Designing a minibinder against Holospora SecB

A phenylalanine on a target helix sat amid the site studied here, with nonpolar neighbours beside it and polar loops around them. The target was the protein-export protein SecB from Holospora, possibly a single domain of it.

Target sequence: MQQNFQDPLFSGKTSSSFDGEEAVESGDSVDLDLVFQHIVDCSVECPSPFVLSEQDGKEPETQVSVDVAAEGEGEHFQVVIGIRVEMVKDQKPACIIELKYAGYFLIKNASKDMYPFLLYVNCPNILWPSVRNWIRVVTLECGLPGLQLGSIDFTDILRKKIKDSQQSEA

Starting binder: MSEIKEELKRLLESLIEQYNEIFEEGDDEELLRRFQSLAELMAEYMASLGYNFNIRVVPDEDGRLRVYVD

A model of the two together, with the target as the first chain:
């Protein structure tokens, strides 16, 4: 299994460059590069899409859950968005979609204290348009109007990660 | 460590640009609230690491979000 960003072992391997980082920083800014991206895992169960289009006076509801995991060492990191979309009408699930979507990032010239922001906010934001498009296409293939996800606030995800880390250190 | 202040500022400015380009938010008050909340979180985290600075996100006259780290 992979190690999380909070693992000090990964940060320690590159920390020798931080001793000279002021000189390096004068010539270079943070460089965040998406090397490649791919689906890790997905599932689509849409047994009754017709229920969502019925004109019976009841409104369908879409529930979206998002989480982010990050791990890596040195300058190489994997960031995975996990998303679950559930479309429900009249308390019956009509469509359930799950996706784990990974990006592999190369991060250069970043201070080590910046990694939580890079991994849990910037990297997921870079991946999010691909996740949005995949969900839209998949819902179209399910015979639905094509779900257009809005913006996601990865700050709430970061907040939970920081809070959990601080409580375990106390 | 004025360098870390510039890193924070550039990072937050880049996120604001990404949000405007990618998500096309129509609610300026909600967008401001989100970035103010992020700035508070960043400042709290950096304080836990021993840094002592303030991060502000405010709209200018044109409605664009500006970042100040001091």
């Amino acid at each position: 299994m992979q190690q999380n960003f909070q693992d000090p072992l990964f940060s320690g391997k590159t920390s020798s460059s931080f001793d000279g980082e002021e000189a390096v920083e004068s010539g270079d800014s943070v460089d965040l590069d998406l090397v490649f991206q791919h689906i890790v895992d997905c599932s689509v169960e849409c047994p009754s899409p017709f229920v969502l289009s019925e004109q019976d006076g009841k409104e369908p509801e879409t529930q979206v859950s998002v989480d982010v995991a990050a791990e890596g060492e040195g300058e190489h990191f994997q960031v995975v968005i996990g998303i679950r979309v559930e479309m429900v009408k009249d308390q019956k699930p009509a469509c359930i979609i799950e996706l784990k979507y990974a990006g592999y990032f190369l991060i250069k010239n970043a201070s080590k204290d910046m990694y939580p922001f890079l991994l849990y906010v910037n990297c997921p934001n870079i991946l999010w348009p691909s996740v949005r498009n995949w969900i839209r296409v998949v819902t179209l293939e399910c015979g639905l109007p094509g779900l257009q996800l809005g913006s996601i606030d990865f700050t709430d995800i970061l907040r939970k990660k920081i809070k959990d880390s601080q409580q375990s250190e106390a | 460590m004025s360098e870390i202040k510039e890193e924070l500022k550039r990072l937050l400015e880049s996120l604001i640009e990404q949000y405007n380009e990618i998500f096309e938010e129509g609610d300026d008050e909600e967008l401001l609230r989100r970035f103010q909340s992020l700035a508070e979180l960043m400042a709290e985290y950096m304080a836990s690491l021993g840094y002592n600075f303030n991060i502000r996100v405010v709209p200018d006259e044109d409605g664009r979000l500006r970042v100040y780290v001091d």

All structures and outcomes were computed, with binding judged from modelled complexes and never measured. The 70-residue binder laid two helices against the site, with its Leu8, Leu11, Met42, Tyr45 and Met46 surrounding that phenylalanine, the target's Phe117. Below, residues numbered above 100 belong to the target, and lower numbers belong to the binder unless stated otherwise. Each variant was made from, and compared with, the current lead, initially the starting binder.

(1) Tyr19 to Lys in helix 1, with Glu25 to Ser in the following loop, left predicted binding about the same. Tyr19 had rested against Asn125 and hydrogen-bonded to the Ile152 backbone, whereas lysine found no lasting partner. Position 25 made no steady contact either way. The tyrosine's contacts seemed dispensable, or were offset by new ones elsewhere. The lead was unchanged.

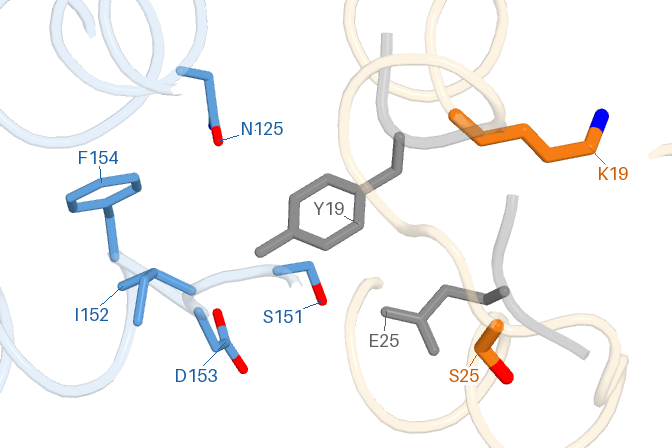
Tyr19 to Lys and Glu25 to Ser near Asn125 and Ile152, with old side chains gray, new ones orange and target residues blue. These views use one predicted model apiece and draw its polar contacts as dashes; the description keeps to bonds found in a majority of the models.

(2) Glu6 to Arg and Glu7 to Gln, early in helix 1, came out ahead in the prediction. Gln7 kept glutamate's contacts with the target's Val30, Met114 and Ser111, and added hydrogen bonds to the backbones of Asn109 and Ser111. Unlike a carboxylate, an amide can donate hydrogen bonds as well as accept them. Arg6 brushed the target's Asp28, so removing negative charge may also have helped. This variant became the current lead.

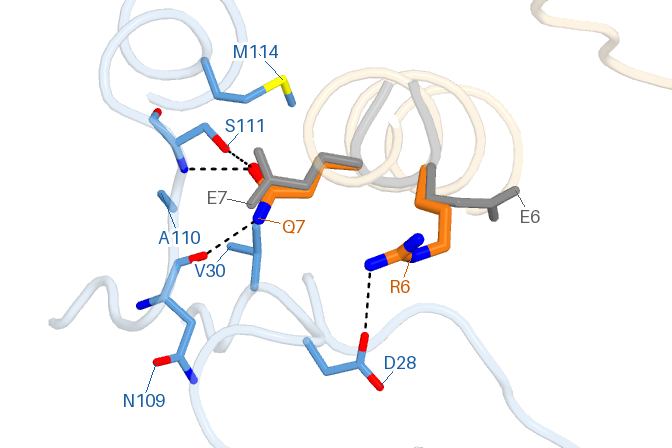
Glu7 to Gln and Glu6 to Arg beside the target's Asp28, Val30, Asn109 and Ser111, with the old binder laid onto the new pose.

(3) Arg34 to Phe and Leu41 to Val, both in helix 2, gave a far poorer predicted binder. Phenylalanine still lay against Asp153 but could not supply arginine's hydrogen bond to Ser151. The shorter valine kept Thr155, Leu158 and Arg159 but fell short of Ile162. Either loss could have mattered, and the pair was dropped.

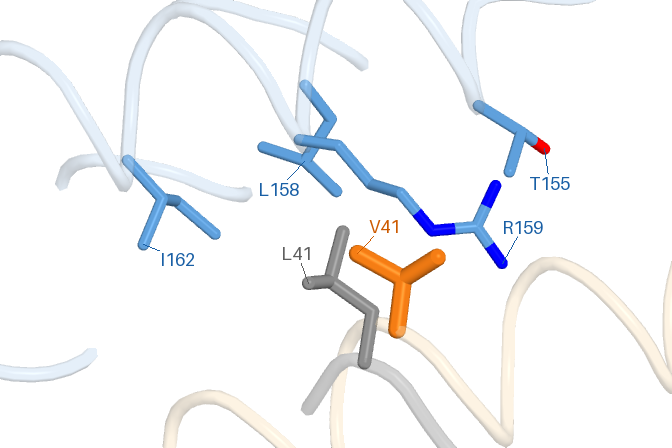
Leu41 to Val among Thr155, Leu158, Arg159 and Ile162.

(4) Leu11 to Phe, Leu15 to Asp, Tyr19 to His and Leu38 to Ile were together far inferior by the score. Phe11 stayed well engaged, but His19 lost Ser151, and both Asp15 and Ile38 lost the contact their leucines had made with Val121. Leaving that nonpolar residue poorly covered, with a carboxylate nearby, was a plausible cost. The lead stood.

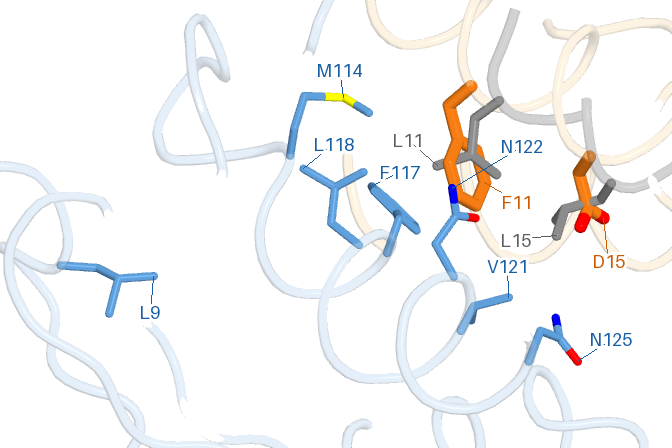
Leu11 to Phe and Leu15 to Asp along Phe117, Leu118, Val121 and Asn122.

(5) Arg10 to Ser, Leu11 to Val, Ser14 to Gln and Ile22 to Trp, all in helix 1, were predicted to bind more tightly as a set. Tryptophan's broad ring settled against Pro129 and Arg132, which isoleucine had only grazed. Gln14 traded a hydrogen bond with the target's Asp7 for one with the target's Val30 backbone. Val11 touched less than leucine had, but kept Leu118 and gained a backbone hydrogen bond to Asn122. Ser10 made only light contact. No single mutation could be credited, and all four entered the current lead.

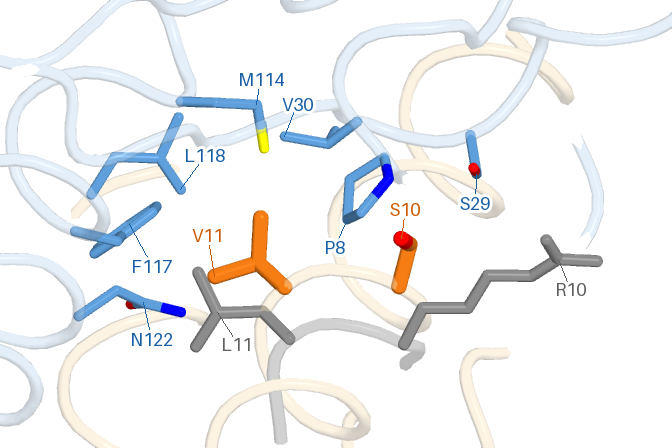
Leu11 to Val and Arg10 to Ser near the target's Ser29, Val30, Leu118 and Asn122.

(6) Leu15 to Tyr with Tyr19 to Trp came out level in the prediction. Tyr15 still covered Val121 and Asn125, though not Asn122, and Trp19 exchanged the Ile152 hydrogen bond for contact with Ser151. This stretch of helix 1 apparently had room for larger rings but no net benefit from them. Neither was kept.

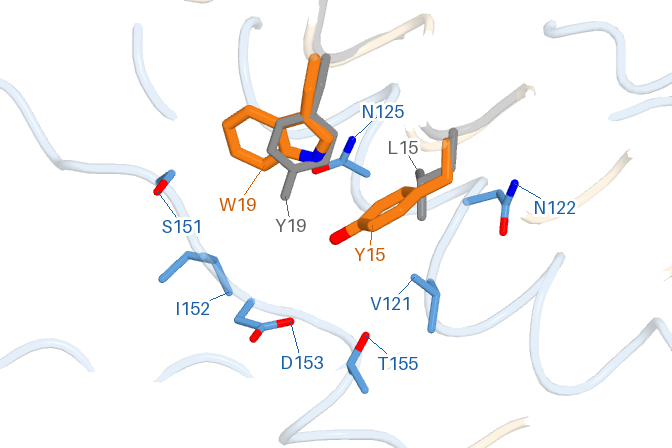
Leu15 to Tyr and Tyr19 to Trp near Val121, Asn125 and Ser151, with the old binder laid onto the new pose.

(7) With Arg34 to Lys and Leu38 to Gln, the design was expected to be a much weaker binder. Lysine kept the positive charge yet lost both Ser151 and Asp153, suggesting that charge alone could not replace arginine's flat, hydrogen-bonding tip. Gln38 formed a hydrogen bond to Thr155 but gave up Val121. Both were discarded.

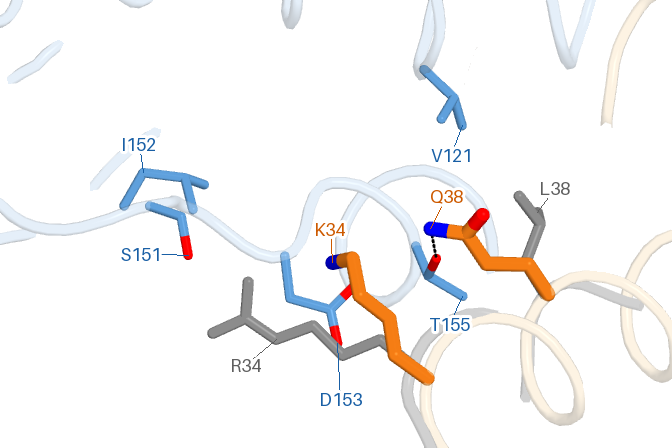
Leu38 to Gln and Arg34 to Lys near Val121, Ser151, Asp153 and Thr155.

(8) Arg6 to Tyr, Met42 to Trp, Tyr45 to Phe and Tyr51 to Ser fell far behind in the prediction and were dropped. The binder could not be placed reliably, so only the old contacts offered clues. Met42 and Tyr45 had both leaned on Phe117, where a bulky tryptophan might not fit. Arg6 had touched the target's Asp28, and Tyr51, in a loop, had hydrogen-bonded to Asp113.

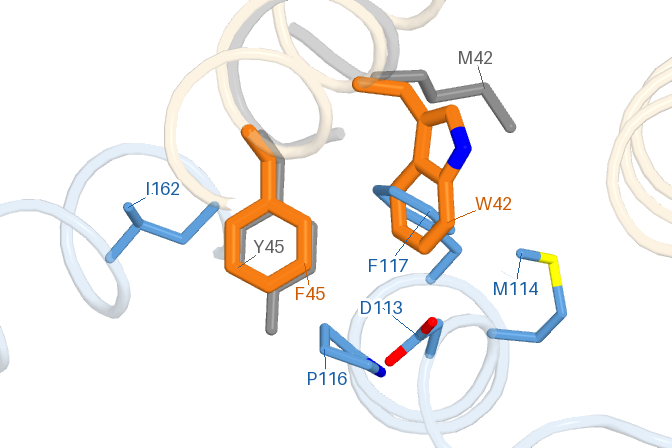
Tyr45 to Phe and Met42 to Trp near Pro116, Phe117 and Ile162, with the variant laid onto the earlier pose.

(9) Leu15 to Met and Arg34 to Ser made a much poorer predicted binder. Methionine reproduced leucine's contacts with Val121, Asn122 and Asn125, whereas the short serine reached neither Ser151 nor Asp153, and the binder shifted. Losing arginine therefore looked the likelier cause. The lead stayed.

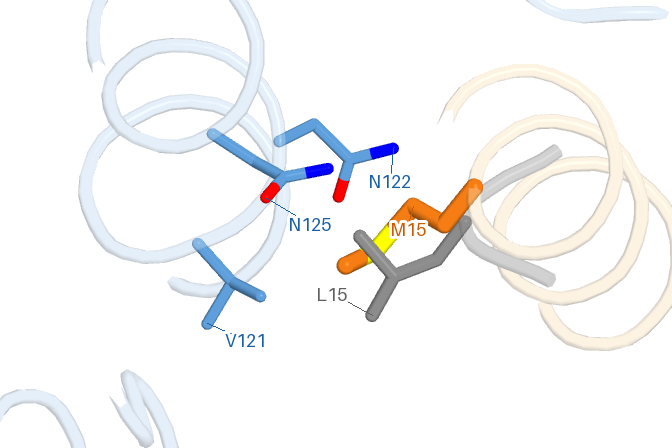
Leu15 to Met beside Val121, Asn122 and Asn125.

(10) The combination of Leu8 to Thr, Gln18 to Asp, Leu38 to Val and Leu41 to Gln was far inferior by the score and was rejected. No trustworthy complex emerged. Gln18 had been only lightly engaged, but the leucines had covered Met114, Phe117, Val121, Leu158 and Ile162. Smaller or more polar replacements probably matched that greasy surface badly.

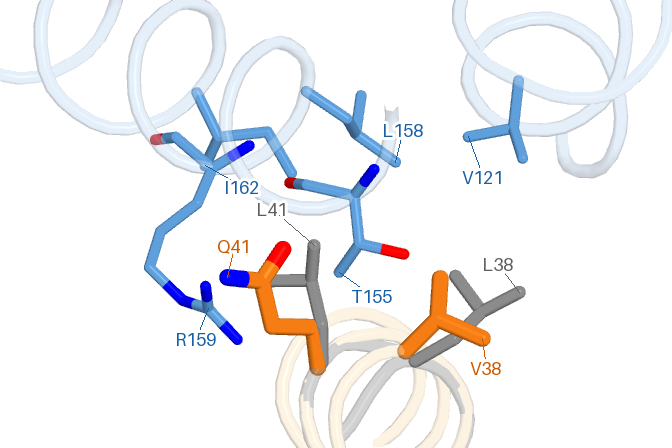
Leu41 to Gln and Leu38 to Val near Val121, Leu158 and Ile162, with the variant laid onto the earlier pose.

(11) Ser10 to Asn with Met46 to Arg was predicted to bind far more weakly and was set aside. Its position on the target was uncertain. Ser10 had only skimmed the target's Ser29 and Val30, while Met46 in helix 2 had lain against Met114 and Phe117. Pushing a charge into that nonpolar patch was the more probable problem.

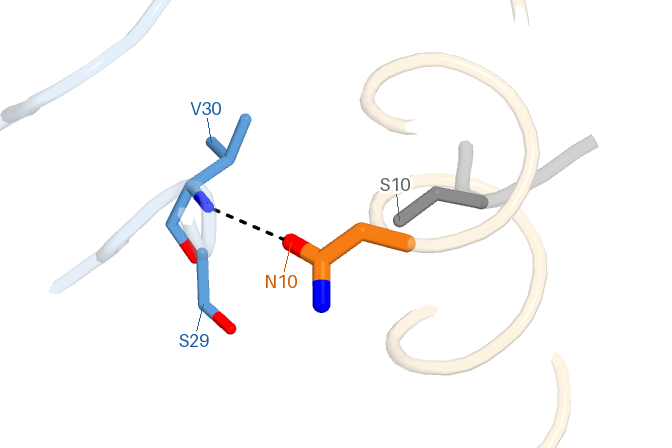
Ser10 to Asn near the target's Ser29 and Val30.

(12) Val11 to Ile, Tyr19 to Glu, Arg34 to Trp and Leu41 to Ile came out behind in the prediction. Ile11 added Met114 and Phe117, and Trp34 lost Ser151 but hydrogen-bonded to Asp153 and reached Val121 and Thr155. Glu19, however, had no partner, and Ile41 missed Ile162, as valine had. The added contacts evidently did not outweigh the costs, and the lead held.

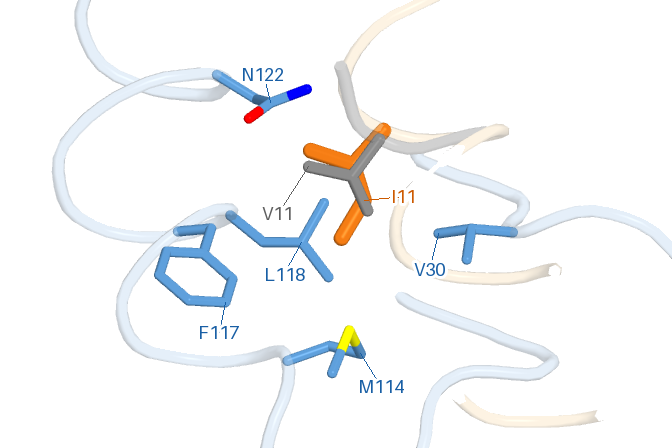
Val11 to Ile beside Met114, Phe117, Leu118 and Asn122.

(13) Gln7 to Gly and Phe23 to Leu, at opposite ends of helix 1, yielded a design expected to be a weaker binder. Glycine forfeited the hydrogen bonds to Asn109 and Ser111, and it also tends to destabilize helices. Leu23 lost the ring's contact with Ser151. Neither mutation went forward.

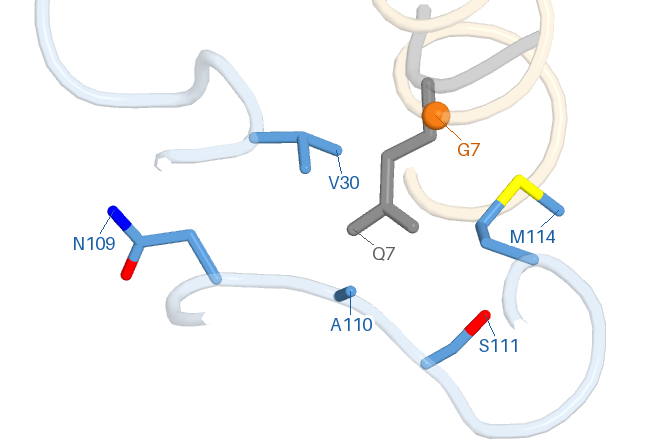
Gln7 to Gly near the target's Val30, Asn109, Ser111 and Met114.

(14) Leu38 to Arg with Tyr45 to Phe landed far behind in the prediction and was discarded. The modelling found no dependable placement. Arginine brought a charge to where leucine had met Val121 and Thr155, which seemed more disruptive than removing tyrosine's hydroxyl. Still, both variants containing Phe45 fared badly, so it could not be cleared.

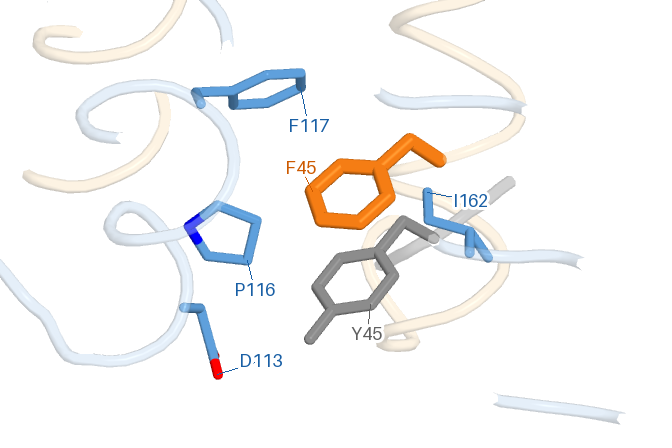
Tyr45 to Phe near Asp113, Pro116, Phe117 and Ile162.

(15) Arg6 to Glu, Leu8 to Ile, Val11 to Leu and Trp22 to Ile produced a poorer predicted binder. Leu11 regained Met114 and Phe117, but Glu6 lost the target's Asp28, Ile8 lost Phe117, and Ile22 only grazed Pro129 and Arg132. This was consistent with Arg6 and Trp22 being useful, without isolating either. The lead remained.

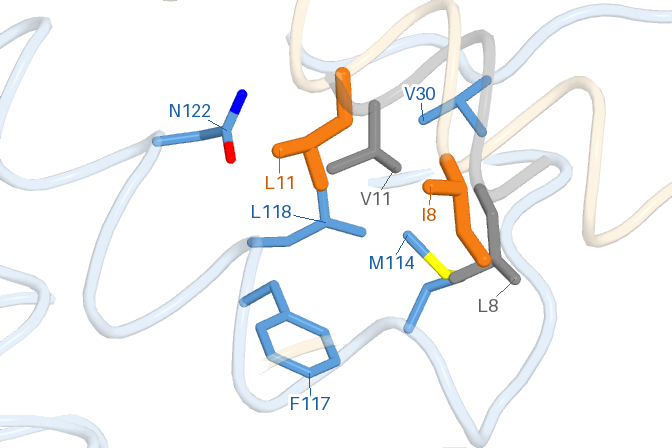
Val11 to Leu and Leu8 to Ile beside Met114, Phe117 and Leu118.

(16) Arg6 to Glu, Leu15 to Tyr, Arg34 to Asn and Leu49 to Ala proved far inferior by the score. Asn34 lost Ser151 and Asp153, Ala49 kept little contact with Asp113, and both Glu6 and Glu3 lay near the like-charged Asp28 of the target. Tyr15 had been tolerated in variant 6, so suspicion fell mainly on the other mutations. None was kept.

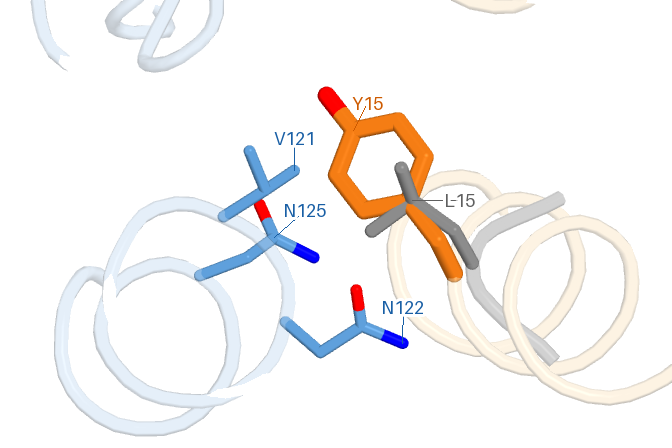
Leu15 to Tyr beside Val121, Asn122 and Asn125.

(17) Gly26 to Leu in the loop between the helices, with the binder's Asp28 to Gln in helix 2, was superior by the score. Neither position touched the target steadily, before or after. Elsewhere, Arg6, Ser10 and Val11 gained contacts with the target's Gly27, Ser29 and Val30, while Gln7 and Val11 lost hydrogen bonds to Asn109 and Asn122. The contacts did not clearly explain the gain. This variant became the current lead.

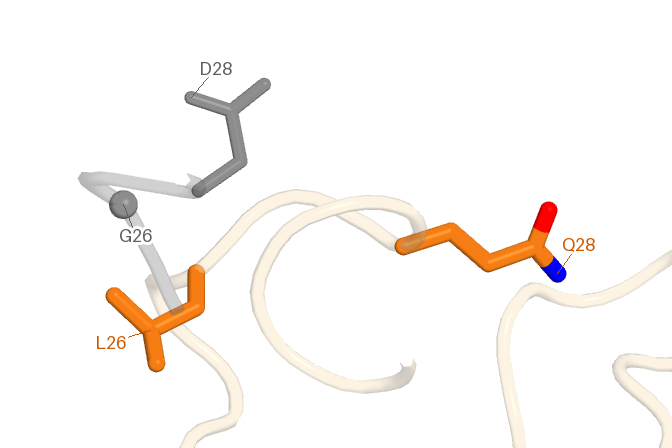
Gly26 to Leu and Asp28 to Gln on the binder, with no target residue close enough to draw.

(18) Gln7 to Tyr and Glu25 to His were predicted to bind much more weakly and were dropped. No credible arrangement of the complex was found. Glu25 had only brushed Ser151, whereas Gln7 had nestled among the target's Val30, Ala110 and Met114 while hydrogen-bonding to Ser111. A rigid ring probably could not reproduce that fit.

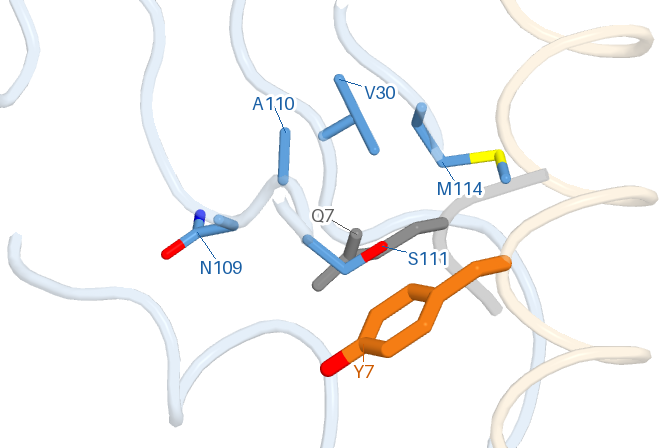
Gln7 to Tyr near the target's Val30, Ala110, Ser111 and Met114.

(19) Lys5 to Arg, Val11 to Lys, Phe23 to Leu and Leu49 to Tyr gave a far poorer predicted binder and were rejected. The binding position was again unresolved. Val11 had sat among the target's Val30, Met114 and Leu118, an unfavorable place to bury lysine's charge. Lys5 had made no steady contact, but disturbing Phe23 at Ser151 or Leu49 at Asp113 could also have contributed.

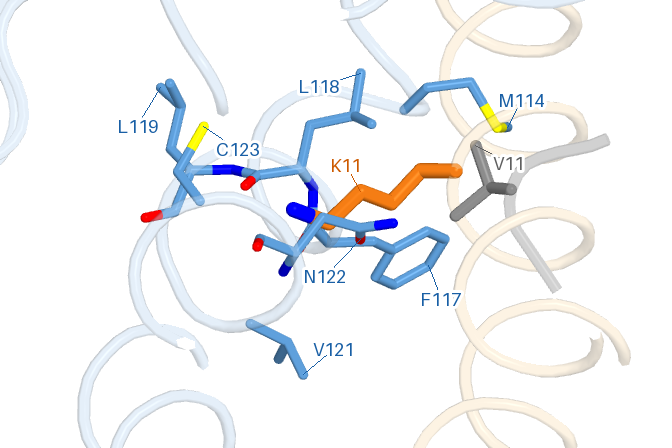
Val11 to Lys near Met114, Phe117 and Leu118, with the variant laid onto the earlier pose.

The best design overall was variant 17, carrying the mutations of variants 2, 5 and 17. It came out far ahead of the starting binder in the prediction, with a confidently modelled interface.

Final binder: MSEIKRQLKSVLEQLIEQYNEWFEELDQEELLRRFQSLAELMAEYMASLGYNFNIRVVPDEDGRLRVYVD

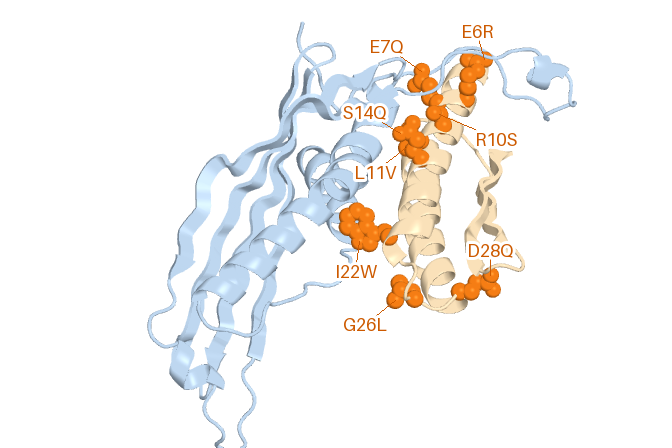
The final complex, with the target pale blue, the binder pale orange and side chains that differ from the start as orange spheres.

Because mutations always came in groups, preferences at single positions remained inferences. The predictions favored nonpolar cover for the target's helical face: Leu8, Met42, Tyr45 and Met46 around Phe117, Val11 against Leu118, Leu15 and Leu38 over Val121, and Leu41 reaching Leu158 and Ile162.

Around that core, they favored hydrogen-bonding amides, with Gln7 at Ser111 and Gln14 at the target's Val30 backbone, and a broad ring at position 22, where tryptophan finally met Asn125, Trp128, Pro129 and Ser151. Every variant replacing Arg34 fell behind, although that arginine was not among the final model's main contacts. Positions 15 and 19 appeared more forgiving.

The predictions argued against charge at positions 11, 15, 38 and 46, acidic residues near the target's Asp28, glycine or a bulky ring at position 7, and swapping the leucines at 8, 38 and 41 for beta-branched or polar side chains.